The target was a bacterial MoaD/ThiS family protein.

Target sequence: MKIDVSLKGRFKDVFQVPDPLHVELRDGGNIRDLLNLLCEKNEPGTDIFYNRDMRLKPNVTVTRNGRFIIHLNWLDTSLSDGDNVAVFTLHCGG

Starting minibinder: HFMALLKRELNRSPRMSLRELRQAIRRVERGFAREAGSLSEDEFDFVIAYLRDIIPVVRRRYGSRGARLVRRIQAFLREVQRVQQ

Predicted complex (target, then binder):
């Protein structure tokens, strides 16, 4: 399935990719699968999004189709073909 | 700062009562009024995402009891989008 990813703030500099970034993910994938795939394709690895305990960094915030995953199923939130995922960092500028 | 306020309101929103959500929206409105002129494009996107996301939260949890708050949020969302342009 095809997912459109918008990387916001400092993530634009880290990945240096188009907005939106078009990502191919397996059918039945979720937010965790998407974030892990982005980590696997980039040199910093899991440190991009996760603390050493593999929990999302507190400053990382994610939406699926404009809905925050804290109001859905967190990292287990399901994805479908054509979904839009935005990833924000709230440490921009400070 | 306003972005820190907004993040805090988002993280607390799953546990808020209708009264607490109403108060949160008022704080967000006041914060936006103070700092709108200094927000980046990504920061505007986050404000808009917050307001759009909280509408279905209020509707699901409170139904008709939340309708006035939803209308207030919708009006504020339109103002935020107007200022962004």
């Amino acid at each position: 399935m095809k997912i459109d990813v918008s990387l916001k703030g400092r993530f634009k500099d880290v990945f240096q990719v188009p907005d939106p970034l078009h990502v191919e993910l397996r059918d039945g994938g979720n937010i965790r699968d998407l974030l892990n795939l982005l980590c696997e394709k980039n040199e910093p690895g899991t440190d991009i999004f996760y603390n050493r305990d593999m929990r999302l960094k507190p400053n990382v915030t994610v939406t699926r189709n404009g809905r925050f995953i804290i109001h859905l199923n967190w990292l287990d939130t399901s994805l479908s073909d054509g979904d839009n995922v935005a990833v924000f960092t709230l440490h921009c500028g400070g | 700062h306003f972005m820190a306020l907004l993040k805090r309101e988002l993280n607390r929103s799953p546990r808020m009562s209708l009264r607490e959500l109403r108060q949160a929206i008022r704080r967000v409105e006041r914060g936006f009024a103070r700092e709108a002129g200094s927000l980046s494009e990504d920061e505007f996107d986050f404000v808009i995402a917050y307001l759009r996301d909280i509408i279905p939260v209020v509707r699901r949890r409170y139904g008709s009891r939340g309708a006035r708050l939803v209308r207030r949020i919708q009006a504020f969302l339109r103002e935020v989008q107007r200022v962004q342009q």

All the structures here were computed, and the binding outcomes are predictions drawn from them, not measurements.

Step 1 was S13→G, in the binder's first helix, where the serine hydrogen-bonded to target H71. After this mutation, predicted affinity was lower than for the starting design. The variant could not be placed reliably on the target. Glycine has no hydroxyl to offer H71 and tends to loosen helices, and either could have mattered.

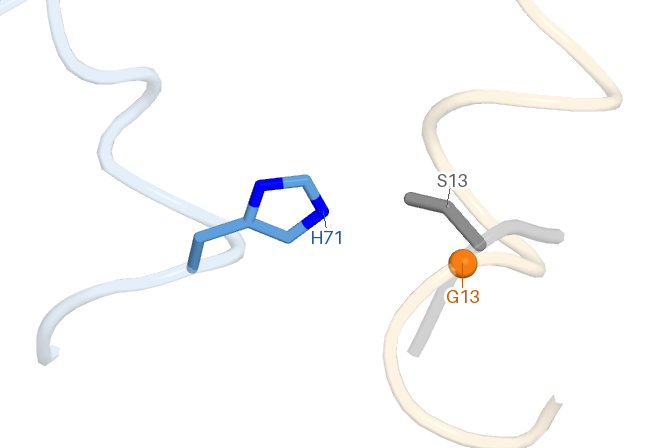
S13→G beside target H71, with the old side chain in gray, the new residue in orange and the target in blue. Here and below, any dashes link polar atoms that lie close in one sampled model; the text goes by what most predictions agree on, which may be fewer bonds.

Step 2 modeled Y50→N in helix 3, replacing a tyrosine that only grazed target F68. It appeared to impair predicted binding severely, and no dependable binding mode emerged. So marginal a contact doesn't explain the loss, though the large ring may have helped hold the binder's own helices together.

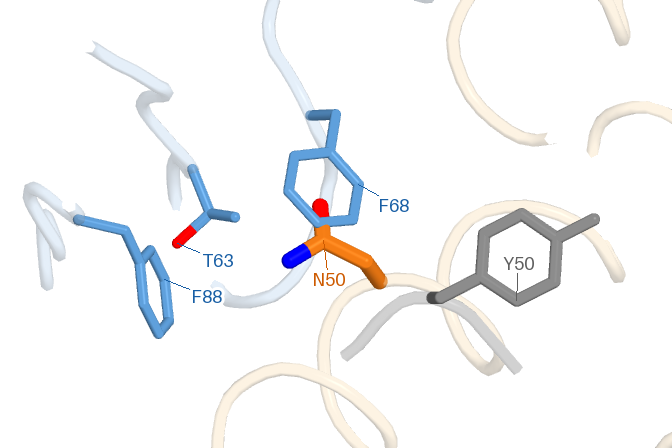
Y50→N superimposed on the earlier pose, with target T63, F68 and F88.

Step 3 made A49→N, at a helix 3 alanine resting against target F68. The computed binding call was a gain, so N49 joined the running best. Asparagine kept the F68 contact, while binder D53 lost its hydrogen bond to the F68 backbone. A somewhat larger side chain may have fitted against the ring more closely.

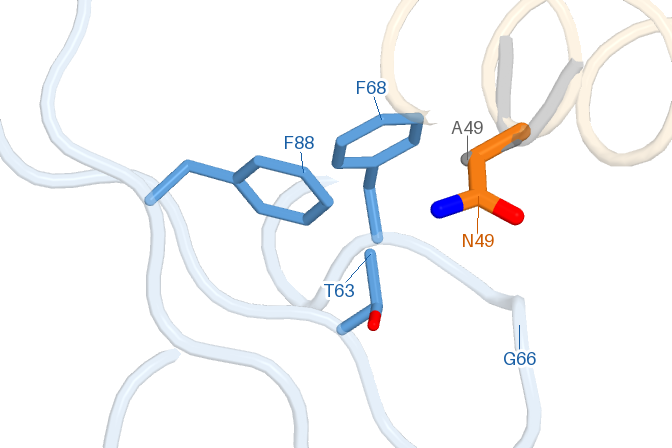
A49→N with target T63, G66, F68 and F88.

Step 4 was E43→Q, at a helix 3 position with no lasting hold on the target. Carrying it, the modeled complex appeared about as stable as the running best, and E43 stayed. Glutamine found no steady partner either, suggesting that the charge here mattered little.

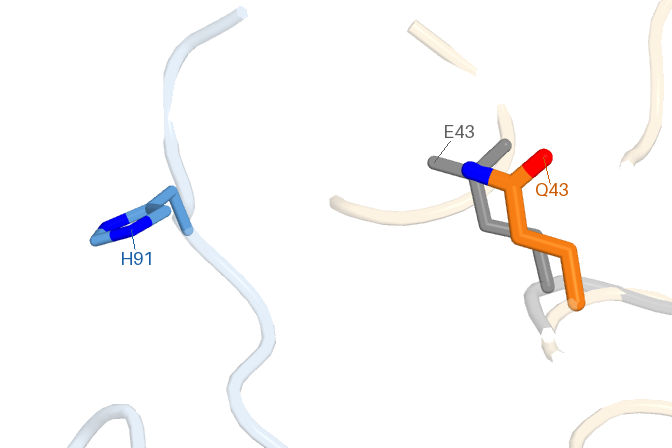
E43→Q with target H91.

Step 5 tried N49→P, changing the binder asparagine that lay against target F68. Predicted affinity afterward was far lower, and the binder's placement became uncertain. Proline lacks the backbone NH needed for helical hydrogen bonding, so it probably distorted helix 3, which supplied much of the interface.

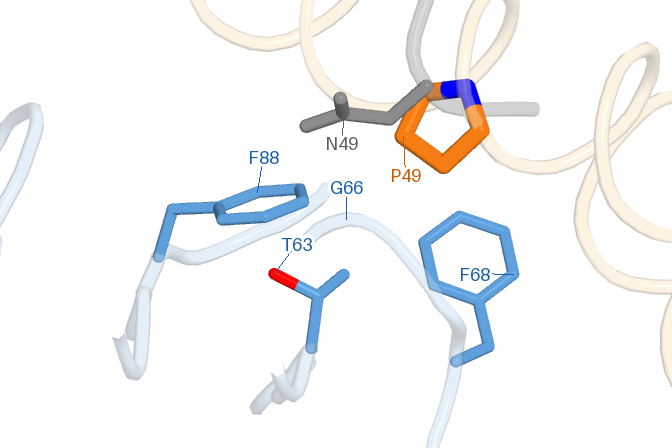
N49→P with target T63, G66, F68 and F88.

Step 6 modeled S13→L, again replacing the binder serine that hydrogen-bonded to target H71. This was predicted to impair binding greatly, and it gave no trustworthy complex. Leucine suits helices but, like glycine, has no side-chain group for hydrogen bonding. The lost polar contact was thus a plausible common cause, perhaps worsened here by crowding.

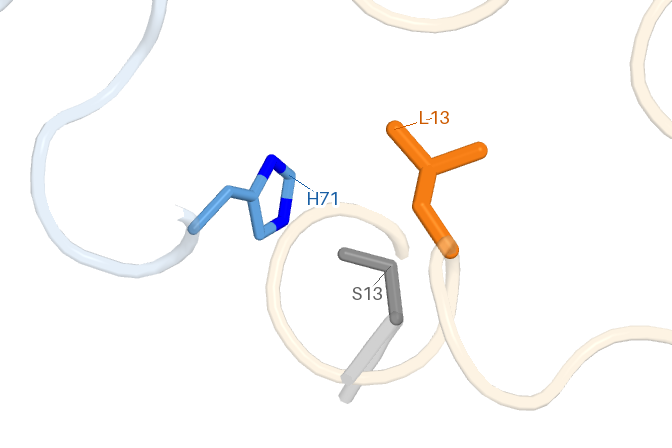
S13→L beside target H71.

Step 7 made P56→E, at a helix 3 proline that touched target R67. The predicted result was a gain in binding, and E56 was carried forward with N49. Glutamate still lay against R67, and binder D53 recovered its hydrogen bond to the backbone of target F68. Removing proline may have relaxed the helix, and a negative charge should suit a neighboring arginine, although E56 showed no salt bridge.

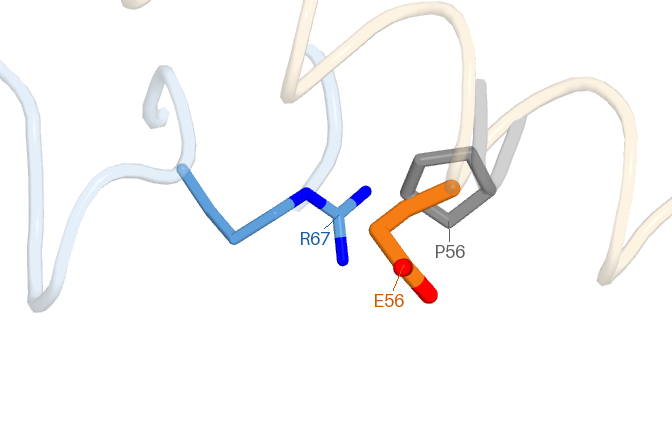
P56→E beside target R67.

Step 8 was D53→K. This helix 3 aspartate sat against target R67, F68 and H71, forming a salt bridge with R67 and hydrogen bonds to H71 and the F68 backbone. With lysine, the modeled complex appeared far less stable than the running best, and its geometry was unreliable. Reversing the charge likely turned attraction to R67 into repulsion and removed a hydrogen-bond acceptor as well.

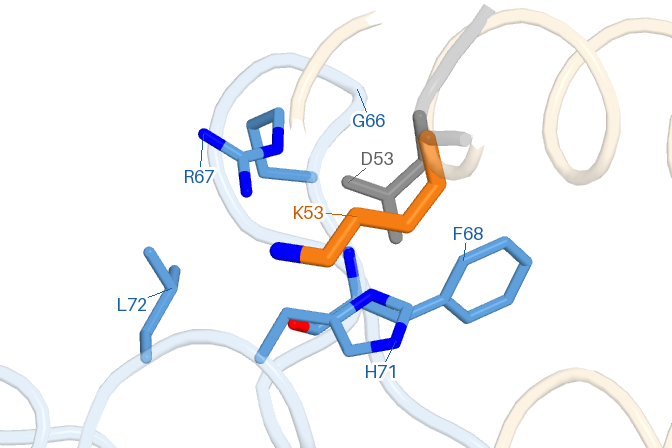
D53→K overlaid on the earlier pose, with target G66, R67, F68, H71 and L72.

Step 9 tried D53→Y, on the same binder aspartate that engaged target R67, F68 and H71. After the swap, expected affinity was much lower, with no convincing bound arrangement. Tyrosine is neutral, so repulsion could not account for both results at this position. The site more likely depended on a compact carboxylate.

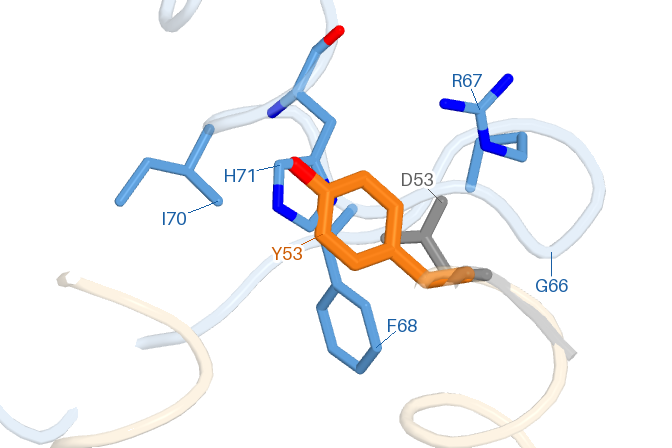
D53→Y overlaid on the earlier pose, with target G66, R67, F68, I70 and H71.

Step 10 modeled Y50→D, at the binder tyrosine that just brushed target F68. Computed binding appeared badly impaired, and new contacts could not be assigned with confidence. Asparagine and aspartate are both small, polar and mediocre helix formers, which fitted a structural role for Y50 without proving one.

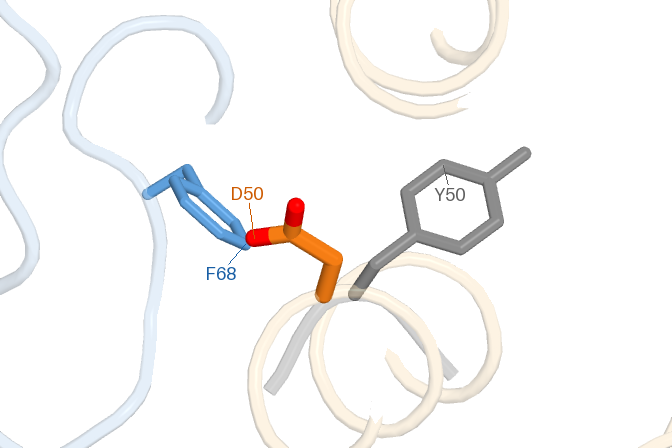
Y50→D superimposed on the earlier pose, with target F68.

Step 11 made F46→N, at a helix 3 phenylalanine nestled among target T61, F68, F88 and L90. The binding prediction was a large loss, and the variant had no well-defined position on the target. A short amide probably could not cover this mostly hydrophobic patch, and burying it would cost favorable interactions with water.

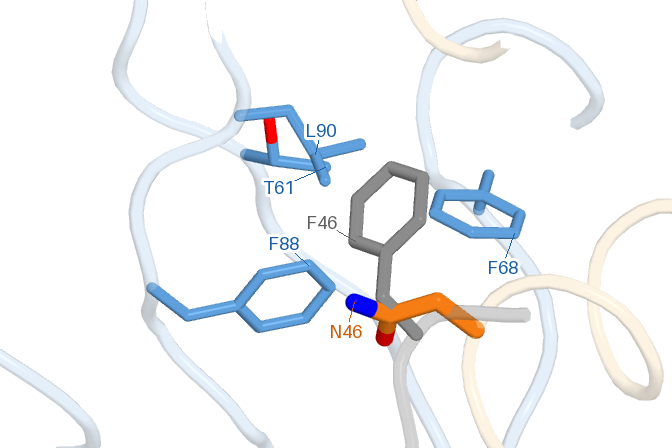
F46→N with target T61, F68, F88 and L90.

Step 12 was F46→K, replacing the same binder ring between target T61, F68, F88 and L90. Carrying lysine, the complex was predicted to be much less stable than the running best. No reliable docking resulted. Lysine has a long aliphatic stem, but that apparently could not stand in for a flat ring, and its charged tip would be poorly accommodated there.

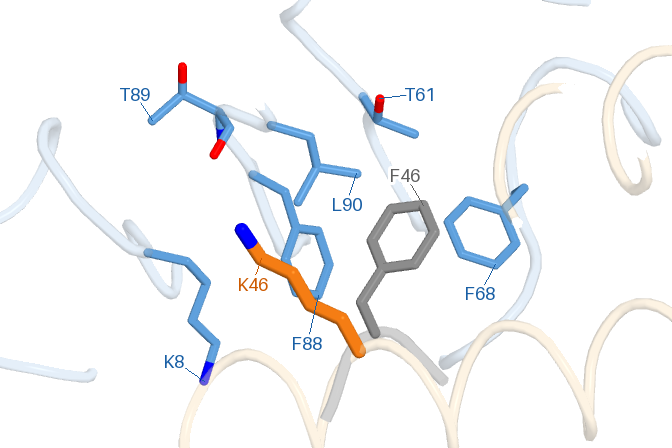
F46→K laid onto the earlier pose, with target K8, T61, F68, F88, T89 and L90.

Step 13 tried L10→W in helix 1, where leucine pressed against target F68 and I70. Following this mutation, predicted affinity was far lower, and the bound orientation was left in doubt. Tryptophan is also hydrophobic, so shape was the likelier problem: its broad, rigid indole may not have fitted the space leucine occupied.

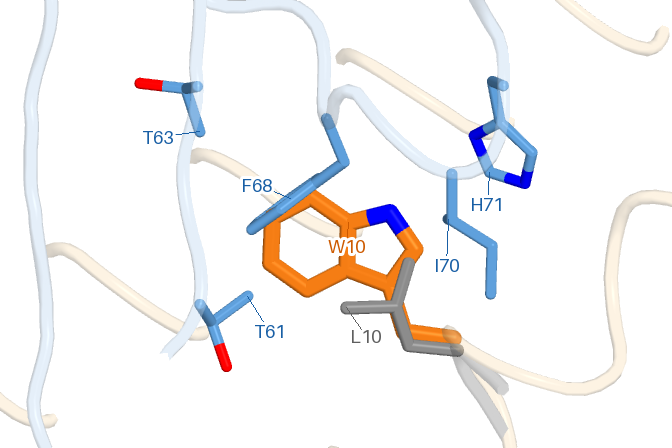
L10→W laid onto the earlier pose, with target T61, T63, F68, I70 and H71.

Step 14 modeled N49→T, at the binder asparagine touching target F68. It appeared to enhance predicted binding, so the running best now carried T49 and E56. Threonine stayed against F68, while binder D53 again lost its hydrogen bond to that residue's backbone. The contacts alone don't explain the gain, but threonine's methyl group may have given the ring a better nonpolar surface than the amide had.

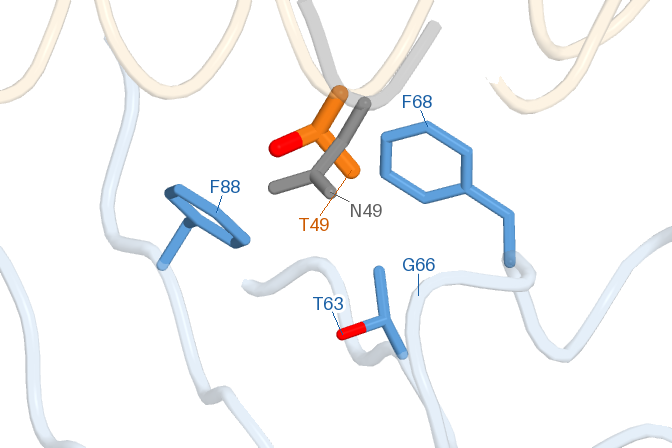
N49→T with target T63, G66, F68 and F88.

Step 15 made F76→L in helix 4, where the phenylalanine had no persistent contact with the target. The computed call was essentially no change in binding, and F76 was kept. Leucine made no such contact either, and presumably it was hydrophobic enough to fill any role the ring had within the binder.

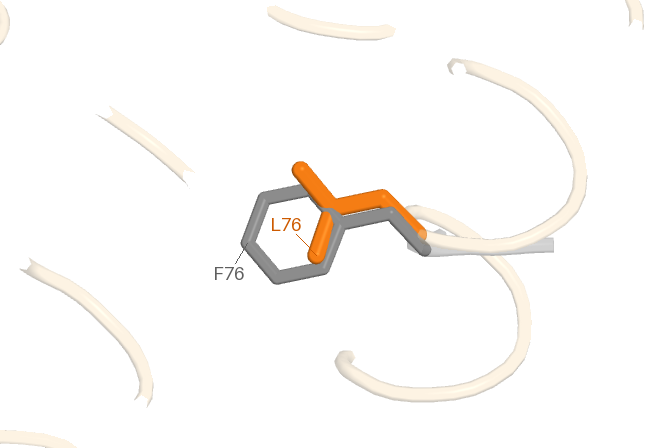
F76→L, with no target residue near enough to be drawn.

Step 16 was T49→S, trimming the methyl group from the binder threonine that met target F68. With serine, the modeled complex looked less stable than the running best, so T49 remained. Serine still touched F68, binder K7 picked up a contact with target L90, and binder D53 regained its hydrogen bond to the F68 backbone. Those additions did not translate into better predicted binding, which suggested that the methyl's fit mattered more.

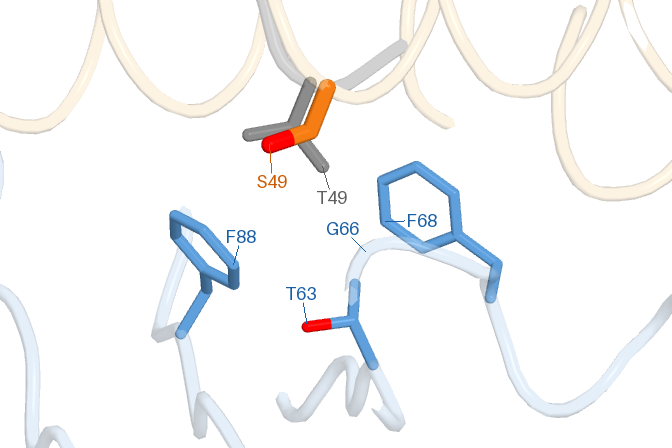
T49→S with target T63, G66, F68 and F88.

Step 17 tried E43→G, at the helix 3 glutamate that lacked a steady target partner. Afterward, predicted affinity was about the same, and the running best stood. Glycine had no steady partner either, and neighboring binder D42 stopped resting against target K8. Neither that contact nor the E43 side chain seemed essential.

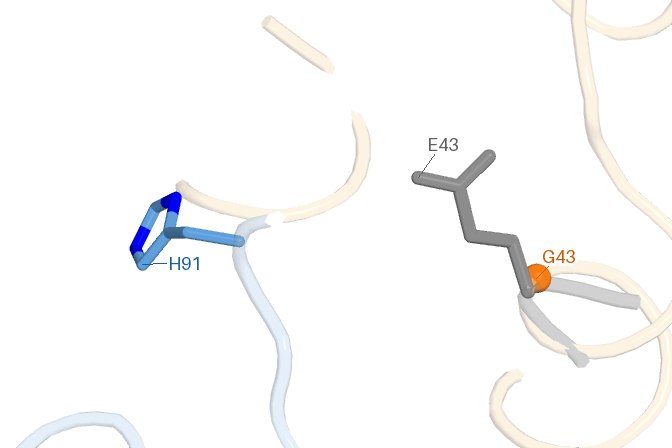
E43→G with target H91.

The best design overall came from step 14 and differed from the start by A49→T and P56→E. It was predicted to bind far better than the starting design, and its interface was modeled with confidence.

Final sequence: HFMALLKRELNRSPRMSLRELRQAIRRVERGFAREAGSLSEDEFDFVITYLRDIIEVVRRRYGSRGARLVRRIQAFLREVQRVQQ

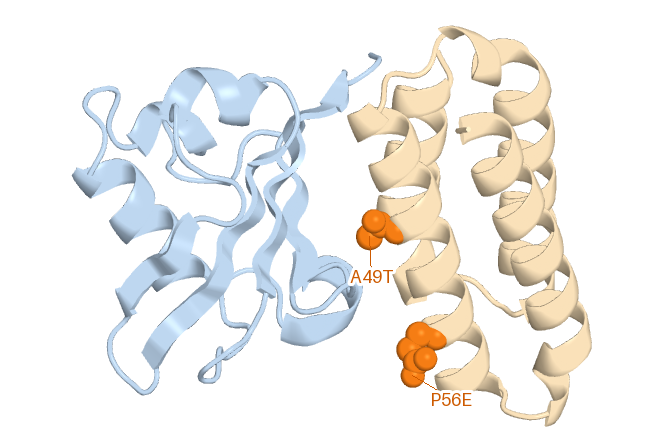
The final complex, with the target in pale blue, the binder in pale orange and the changed side chains, T49 and E56, as orange spheres.

The predictions favored a binder that covers the hydrophobic surface around target F68 with closely fitting side chains. That meant phenylalanine at binder position 46, against target T61, F68, F88 and L90, and leucine at 10, against target F68 and I70. At binder position 49, small, branched threonine did best of the residues tried.

Beside that patch, target R67 and H71 called for polar partners. The predictions favored binder D53, which kept its salt bridge to R67 and hydrogen bond to H71, along with binder S13 on H71 and glutamate over proline at 56. The D53 hydrogen bond to the target backbone came and went without tracking the outcomes. Binder D42 and D45 formed salt bridges with target K12 and K8, respectively, but were never mutated, so their importance remained untested.

Binder positions 43 and 76 tolerated the mutations tried. What the predictions argued against was a polar or charged residue at 46, tryptophan at 10, loss of the acid at 53 or the serine at 13, and proline at 49. They also disfavored small polar replacements for Y50, however little that tyrosine touched the target.